Side-chain substitutions in a nanobody directed at a Piscirickettsiaceae antitoxin

The target is a putative antitoxin component of a toxin-antitoxin system from Piscirickettsiaceae, a member of the TIGR02293 family, and the sequence used may be a single domain of it. The site considered lies toward its C-terminal end, where helices and loops present a mixture of hydrophobic, polar and acidic side chains.

Target sequence: MGTVIDTSVWSVADIPRGGLRLLNEVERGFKHSTLKRVAEYSGVSQQSLIESLGLNRSTYNRRASVGRLNQDESDRLYRFTEVLSSAIELFEGDKLAAKNWLQSPVKGLGDRAPIDLIKTQAGSEMVLRLIGRLEDGVFT

Starting nanobody: QVQLVETGGGLVQPGGSLRLSCTASGFTLIDRVVTWYRQAPGKQRELVAVILKGGIITNYTDSVRGRFTISRDNTKNMVYLQMNSLKPEDTAVYYCNVRKLDSWGQGTQVTVSS

Predicted complex (target, then binder):
């Protein structure tokens, strides 16, 4: 008997995929362990992800005793998770290819790696728009 | 029946070149993301290069960037990996893969040794 198991980053990291549940969870702050789960899913190290999100490493480490990230940290992690999910879809489920692309210089992003642009919402939106163009086969 | 076959491996001296081919039967490669992986003895399989559907967008792992080129020939239903400036560290079995179909070839051995 076969079972369909949701292995998406959303399910694995226990992040609500939208709506009021997502909003409430971001406002409360994601569980501190959420960043580790996203990192493990993506293959990007925890330290690299903390740096790419622009999080303060000492503050993040102290959050472990509280058990939750704050709202800003959670919103940044959500934006990375959106980019990660979209990149995996672009590579048709190949997480290694997606990770490699996220860490590689990309011409459409001024030869910067997508993971280096996710510190800001504007950068994350640039990356998501590029992924959308690549999925549609539209190139400029 | 869906099948991928890698060819073009061999023994080559450091600094040499090889071109690997990935051929498909039972489906077309043009509509697929195609990935080259390699595996050295005792090591995990690692990404080498990827080409998106449509054939324009490519990416590479850092250790081969600038030396390897992935391409496709739609008229022959083939994907290629041109490997230049080969190093002993490139010694491995090379596999092509279409992840969406969970389809792998048997691999082709590349050995770089003086």
């Amino acid at each position: 008997m076969g079972t369909v198991i949701d292995t998406s980053v959303w399910s694995v990291a226990d992040i609500p995929r939208g709506g009021l549940r997502l909003l409430n969870e971001v406002e409360r702050g994601f569980k501190h362990s959420t960043l580790k789960r996203v990192a493990e899913y993506s293959g990007v190290s925890q330290q690299s992800l903390i740096e790419s999100l622009g999080l303060n490493r000492s503050t993040y480490n102290r959050r472990a005793s509280v058990g939750r990230l704050n709202q800003d940290e959670s919103d940044r992690l959500y934006r990375f998770t959106e980019v990660l999910s979209s990149a995996i879809e672009l590579f048709e489920g190949d997480k290694l290819a997606a990770k490699n692309w996220l860490q590689s210089p990309v011409k459409g992003l001024g030869d910067r790696a997508p993971i280096d642009l996710i510190k800001t919402q504007a950068g994350s939106e640039m990356v998501l728009r590029l992924i959308g163009r690549l999925e549609d086969g539209v190139f400029t | 029946q869906v099948q991928l076959v890698e060819t073009g491996g061999g023994l080559v001296q450091p600094g040499g070149s090889l071109r690997l081919s990935c051929t498909a039967s039972g489906f077309t490669l043009i509509d697929r993301v195609v990935t080259w992986y390699r595996q050295a003895p005792g090591k995990q399989r690692e990404l080498v290069a990827v080409i998106l559907k449509g054939g324009i967008i490519t990416n590479y792992t850092d250790s081969v960037r600038g030396r390897f080129t992935i391409s496709r020939d739609n008229t022959k239903n083939m994907v290629y990996l041109q490997m230049n400036s080969l190093k002993p560290e490139d010694t491995a079995v090379y596999y092509c893969n279409v992840r969406k179909l969970d389809s792998w070839g048997q691999g082709t051995q590349v050995t770089v040794s003086s």

All structures and binding outcomes described here are computational estimates, and none has been measured. Residues are numbered sequentially along each chain, without an antibody numbering scheme. Each design is made from the best one so far, called the reference, and compared with it. The first reference is the 114-residue starting nanobody, which cannot be placed on the target with confidence.

The first design carries G54R in CDR2, and predicted affinity increases greatly. The contacts do not explain this, since the binder's Arg54 forms no persistent interaction with the target. Replacing glycine may restrict the loop, or the positive charge may suit an acidic site, but both ideas are inferences. This design becomes the reference.

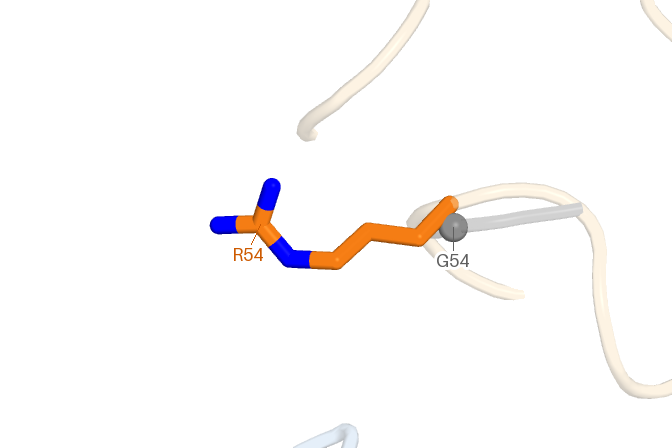
G54R, with no target residue near enough to draw; in close-ups the old side chain is gray, the new one orange and target residues blue. These views use one predicted model apiece and draw its polar contacts as dashes; only those that persist from model to model count as bonds in the text.

Combining R32H in CDR1, L52D in CDR2 and R99N in CDR3 makes predicted affinity fall sharply. Residue 32 only grazes target Glu92 in either form. Leu52 rests against target Leu90 and Phe91, whereas Asp52 holds no lasting contact. Asn99 stays against target Asp94 and hydrogen-bonds to the Glu92 backbone, but lacks the arginine's salt bridge to Asp94. A carboxylate beside hydrophobic residues is a plausible cause, although the lost charge pair may contribute. The reference is unchanged.

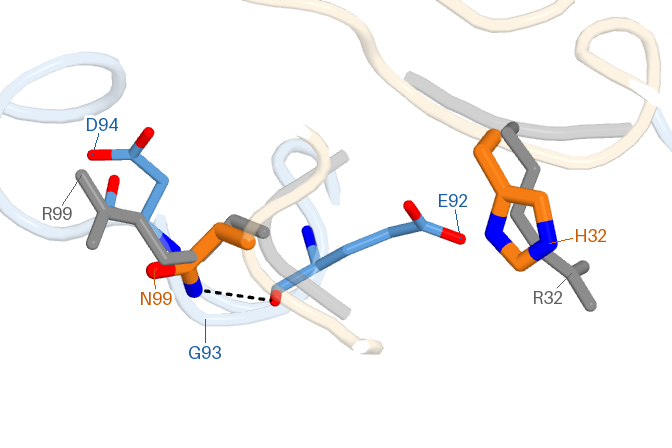
R99N and R32H with target Glu92, Gly93 and Asp94.

With V33I in CDR1 and I56L and N59G in CDR2, the design is far inferior by the score and is set aside. In the reference, Val33 lies against target Phe91 and Glu92 and bonds to the latter through its backbone, Ile56 meets target Phe139, and Asn59 hydrogen-bonds to target Ser104. The variant has no reliable placement, so the loss cannot be traced to a particular substitution.

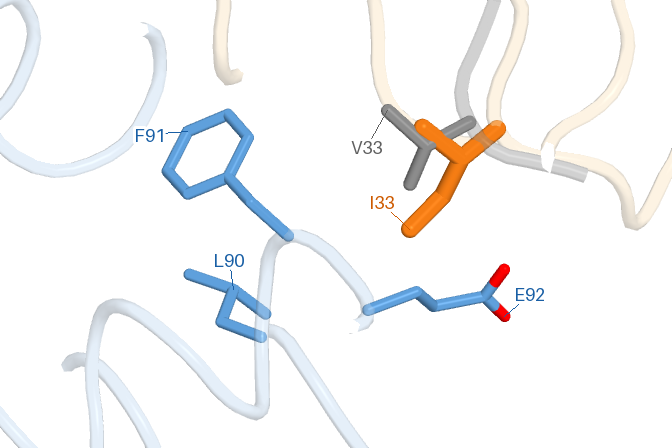
V33I with target Leu90, Phe91 and Glu92.

When R32H is joined by I56A in CDR2 and R99K in CDR3, predicted affinity rises. His32 remains marginal to target Glu92, Ala56 gives up the contact with target Phe139, and Lys99 lies against target Asp94 without the former salt bridge. Elsewhere, the binder's Lys53 now meets target Val138 and its Asn59 meets target Trp101, suggesting that CDR2 settles differently. The result also argues against His32 alone causing the earlier loss. All three substitutions enter the reference.

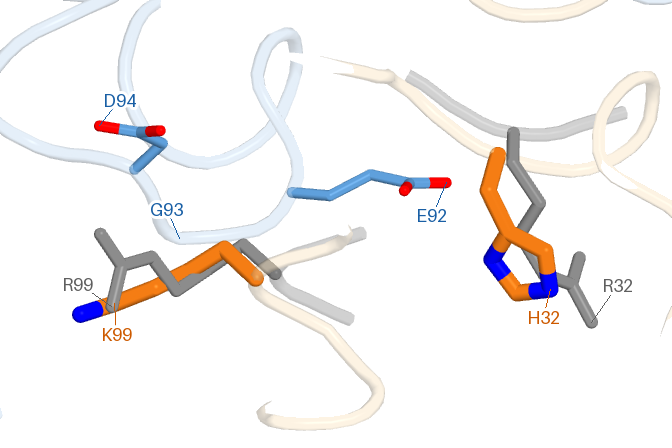
R99K and R32H with target Glu92, Gly93 and Asp94.

The pairing of D31L in CDR1 with L52A in CDR2 decreases predicted affinity markedly. Residue 31 hardly reaches target Glu92 before or after. Ala52 keeps target Phe91 but loses Leu90, and the neighbouring binder residue Lys53 changes partners, losing its salt bridge to target Glu92. A methyl group probably fills too little of the space that leucine occupies, though the effect of D31L is not separated. Neither is kept.

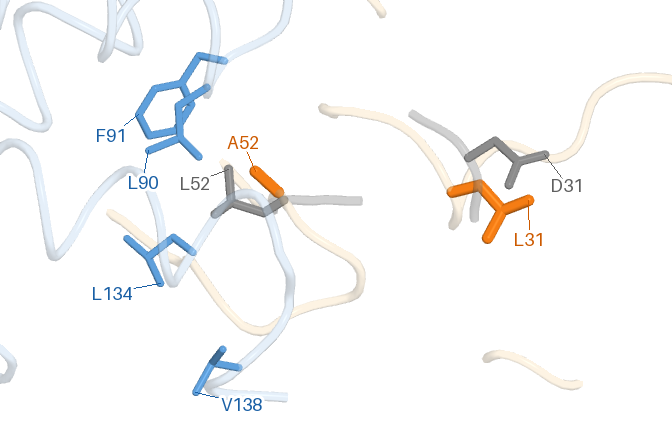
L52A and D31L with target Leu90, Phe91, Leu134 and Val138.

A design bearing H32K in CDR1 with R54M and N59T in CDR2 is much inferior by the score. In the current reference, Arg54 lies against target Val138 and hydrogen-bonds to its backbone, a bond that methionine's side chain cannot donate. Neither Met54 nor Lys32 engages the target consistently. Thr59 exchanges the asparagine's contacts with target Trp101 and Ser104 for packing against Phe91 and a hydrogen bond to Asn100. Any of these changes may matter, and the reference stands.

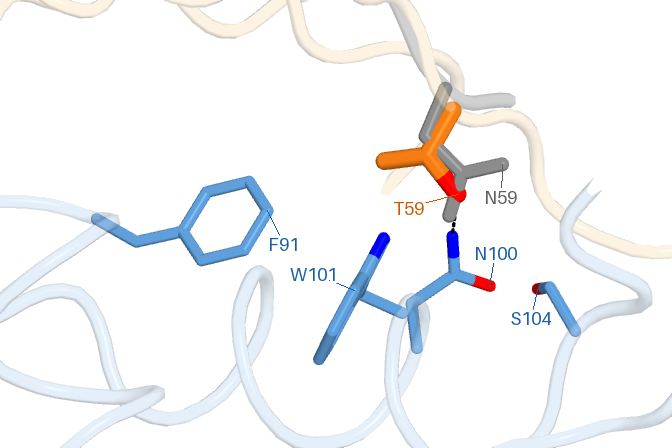
N59T with target Phe91, Asn100, Trp101 and Ser104.

L52F is made alone in CDR2, and predicted affinity falls steeply. Phe52 retains target Leu90 and Phe91 and also reaches Leu134, but the binder loses the hydrogen bond from Thr35 to target Asp94 and the packing of Val50 against target Ala97. The larger, rigid ring may shift how the nanobody sits. Hydrophobic character alone appears insufficient at this position, and leucine is retained.

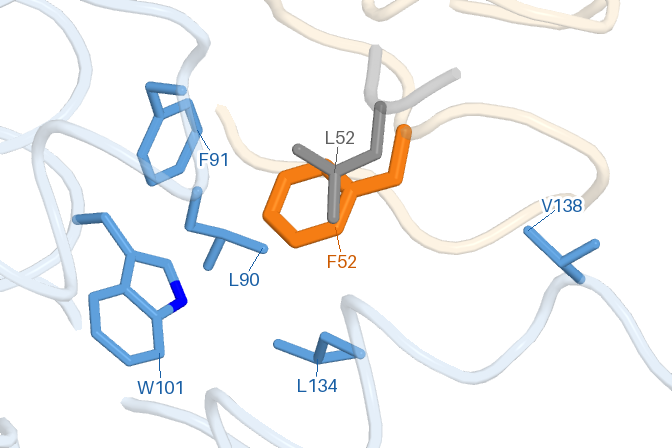
L52F with target Leu90, Phe91, Trp101, Leu134 and Val138.

When L52F is accompanied by D31P in CDR1 and V50Y in CDR2, predicted affinity decreases greatly. Pro31 stays peripheral, Phe52 again reaches target Leu134, and Tyr50 extends beyond target Phe91 and Ala97 to Asn100 and Trp101. However, the Thr35 hydrogen bond disappears again, Val33 no longer packs against target Glu92, and the Lys53 salt bridge moves from target Glu92 to Glu135. Added aromatic bulk seems to gain local contact at the expense of the overall fit. The design is discarded.

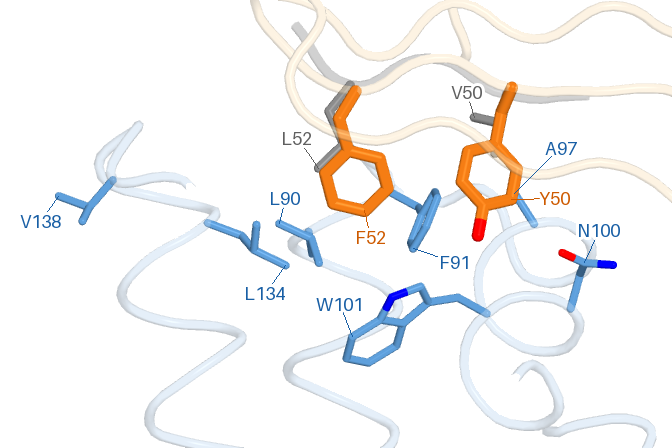
L52F and V50Y with target residues including Leu90, Phe91, Ala97, Trp101 and Leu134.

T35S in CDR1 and I57A in CDR2 give a design that is superior by the score. Ser35 only brushes target Asp94, to which threonine was hydrogen-bonded, and Ala57 largely withdraws from target Leu134, which the binder's Leu52 now contacts. Binder residues Tyr37, Val50 and Lys53 also lose some packing, so the contacts explain the gain poorly. Smaller side chains may let Leu52 seat more fully. Both substitutions are carried forward.

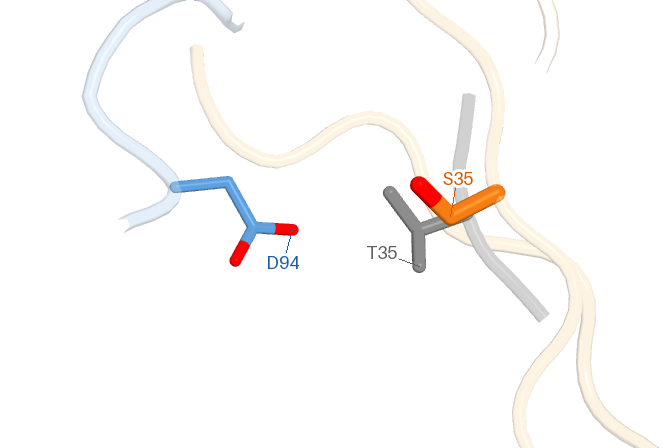
T35S with target Asp94.

Predicted affinity increases with V33P in CDR1 and V50T in CDR2. Pro33 preserves the packing against target Phe91 and Glu92, although the backbone hydrogen bond is gone, and Thr50 meets Phe91 as the similarly shaped valine did. The binder's His32 now presses against target Glu92 and hydrogen-bonds to it, while Lys53 bonds to the backbone of target Glu135. Proline may hold CDR1 in a shape that presents His32, but its contribution cannot be separated from that of Thr50. This design is the new reference.

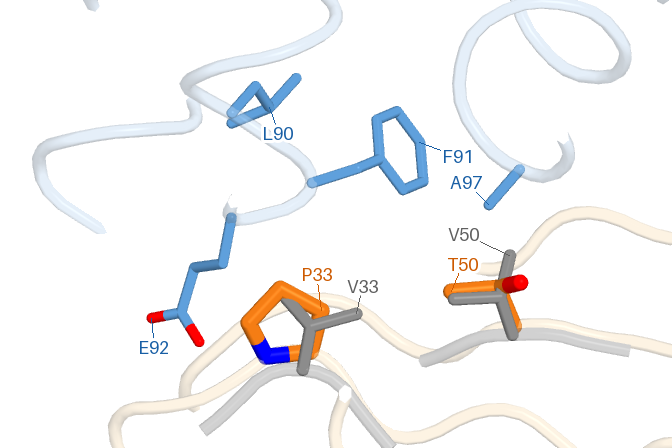
V33P and V50T with target Leu90, Phe91, Glu92 and Ala97.

Introducing S35R in CDR1 and K100Y in CDR3 makes predicted affinity fall far below that of the reference, and no dependable complex is modelled. Ser35 had lightly touched target Asp94 and Ala97, and the binder's Lys100 had lain against target Glu92. Arginine may be too long despite the nearby acid, while tyrosine removes a positive charge beside a glutamate. Neither is adopted.

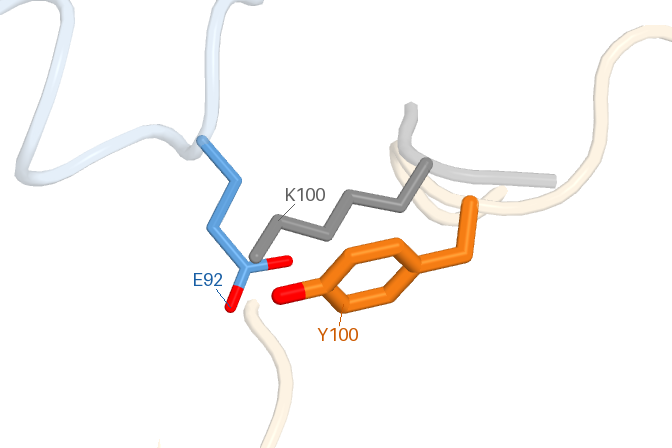
K100Y laid onto the earlier design's pose, with target Glu92.

The design with P33L in CDR1 and N59V in CDR2 is greatly inferior by the score. Leu33 still meets target Phe91 and Glu92, but His32 loses its hold on Glu92, consistent with a shaping role for proline. Val59 lies against target Phe91, Asn100 and Trp101, yet its side chain cannot hydrogen-bond to Ser104. The binder's framework Arg65 also leaves target Pro105. The new nonpolar contact apparently does not repay the lost hydrogen bonds, and the reference remains.

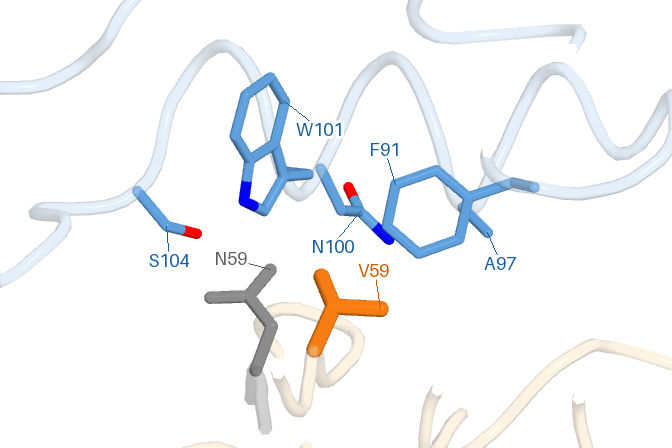
N59V with target Phe91, Ala97, Asn100, Trp101 and Ser104.

With G55R and A57P, both in CDR2, predicted affinity decreases. Residue 55 scarcely touches target Phe139 in either form. Pro57 gains packing against target Leu134 and Phe139, while the binder's Ala56 loses target Gly137. Removing a glycine and adding a proline so close together may distort the turn. The pair is not retained.

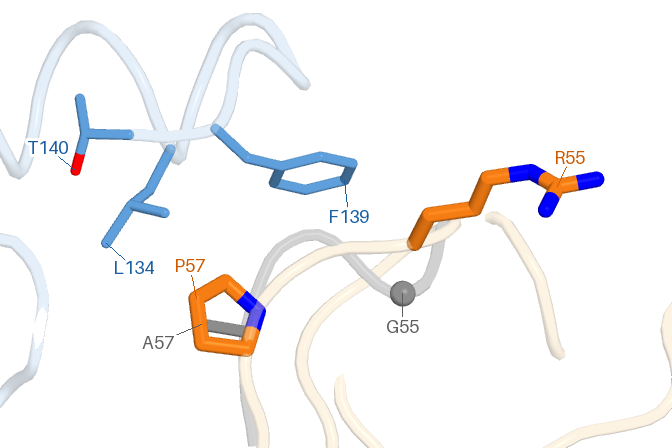
A57P and G55R with target Leu134, Phe139 and Thr140.

S35T in CDR1 together with T50D in CDR2 produces a large fall in predicted affinity. Ser35 had skimmed target Asp94 and Ala97, and Thr50 had rested on target Phe91, but the variant's position on the target is uncertain. Since earlier references accommodate Thr35, a charge beside the Phe91 ring is the likelier cause, although it is not tested alone. The reference is kept.

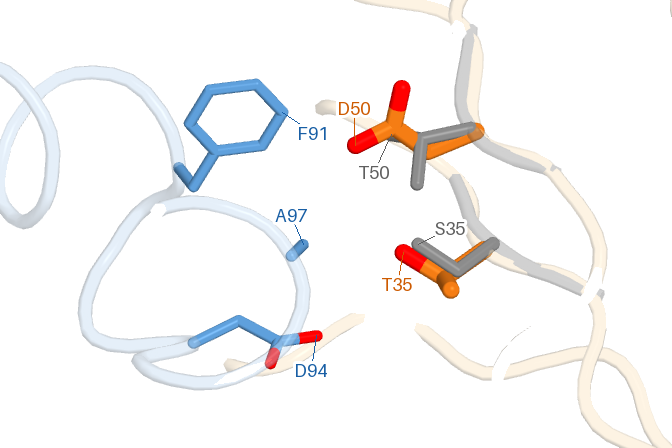
T50D and S35T laid onto the earlier design's pose, with target Phe91, Asp94 and Ala97.

The single CDR2 substitution K53R leaves predicted affinity essentially unchanged. Arginine keeps the packing against target Glu135 and the hydrogen bond to its backbone, while dropping the contact with target Gly137. Either long, basic side chain seems able to serve, and the reference retains lysine.

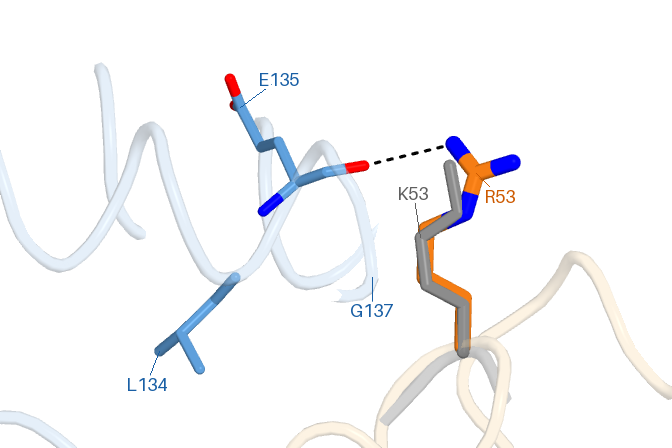
K53R with target Leu134, Glu135 and Gly137.

S35Y, alone in CDR1, is far inferior by the score. Where serine sat at the edge of contact with target Asp94 and Ala97, tyrosine leaves the nanobody without a trustworthy binding geometry. This isolated change supports the inference that position 35 has little room, and serine stays.

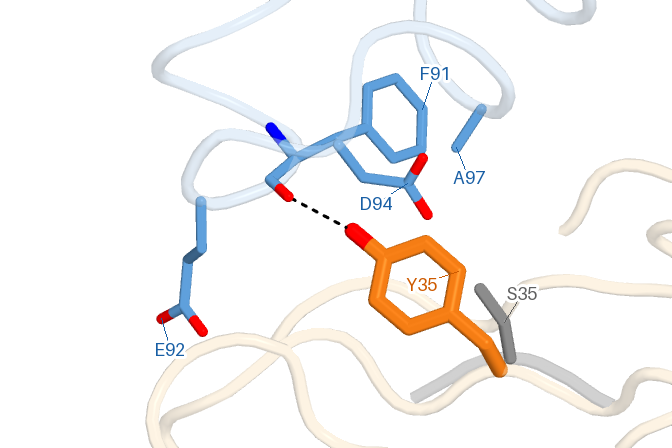
S35Y with target Phe91, Glu92, Asp94 and Ala97.

For S35D in CDR1 with L52M in CDR2, predicted affinity decreases sharply, and the complex cannot be modelled with confidence. Aspartate in place of serine could repel target Asp94, while flexible methionine may not reproduce the fit of branched leucine against target Leu90, Phe91 and Leu134. The two effects are unresolved, and neither substitution is kept.

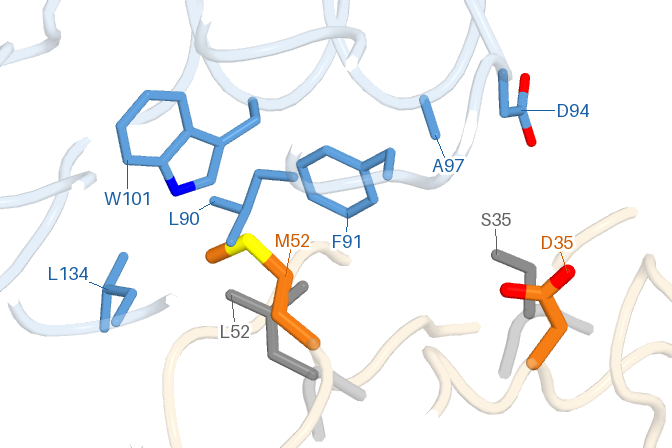
L52M and S35D with target Leu90, Phe91, Asp94, Ala97, Trp101 and Leu134.

The best design overall therefore carries R32H, V33P, T35S, V50T, G54R, I56A, I57A and R99K. Its predicted affinity is far above that of the starting nanobody, and its interface is modelled with confidence.

Final nanobody: QVQLVETGGGLVQPGGSLRLSCTASGFTLIDHPVSWYRQAPGKQRELVATILKRGAATNYTDSVRGRFTISRDNTKNMVYLQMNSLKPEDTAVYYCNVKKLDSWGQGTQVTVSS

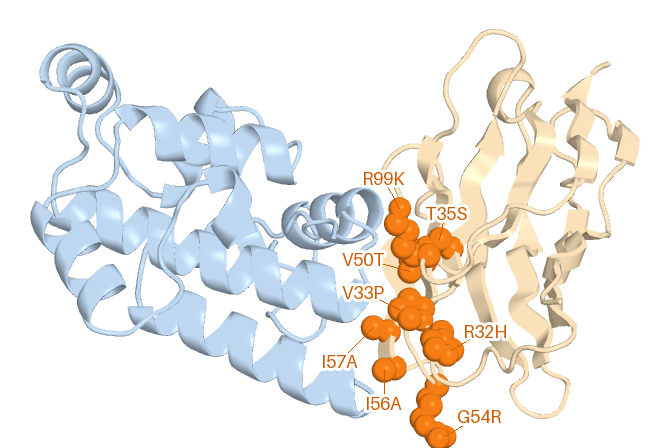
The whole final complex, with the target pale blue, the binder pale orange and the side chains that differ from the start as orange spheres.

The predictions favor a binder that covers target Leu90, Phe91 and Leu134 with uncharged side chains of moderate size. Leu52 spans this patch, with Pro33 and Thr50 joining it against Phe91. Every design that replaces Leu52 fares much worse, although only phenylalanine is tested alone. In the framework, Leu47 adds packing against target Leu96, Ala97 and Asn100.

Around this patch, the predictions favor polar and basic partners. His32 and Lys100 meet target Glu92, Tyr37 and Lys99 meet target Asp94, and either lysine or arginine at position 53 bonds to the backbone of target Glu135. Asn59 and Arg65 hydrogen-bond to target Ser104, as the Tyr60 backbone does to target Asn100. Arginine is favored over glycine at position 54, even though it has no persistent contact in the final model.

Small residues are favored at binder positions 35, 56 and 57, as judged mostly from combined substitutions. The changes to avoid are aromatic bulk at 35 or 52 and, less certainly, charge at 35, aspartate at 50 or 52, tyrosine at 50 and replacement of Asn59. At this site, a side chain that reaches more of the target often comes with lower predicted affinity when the surrounding polar contacts are lost.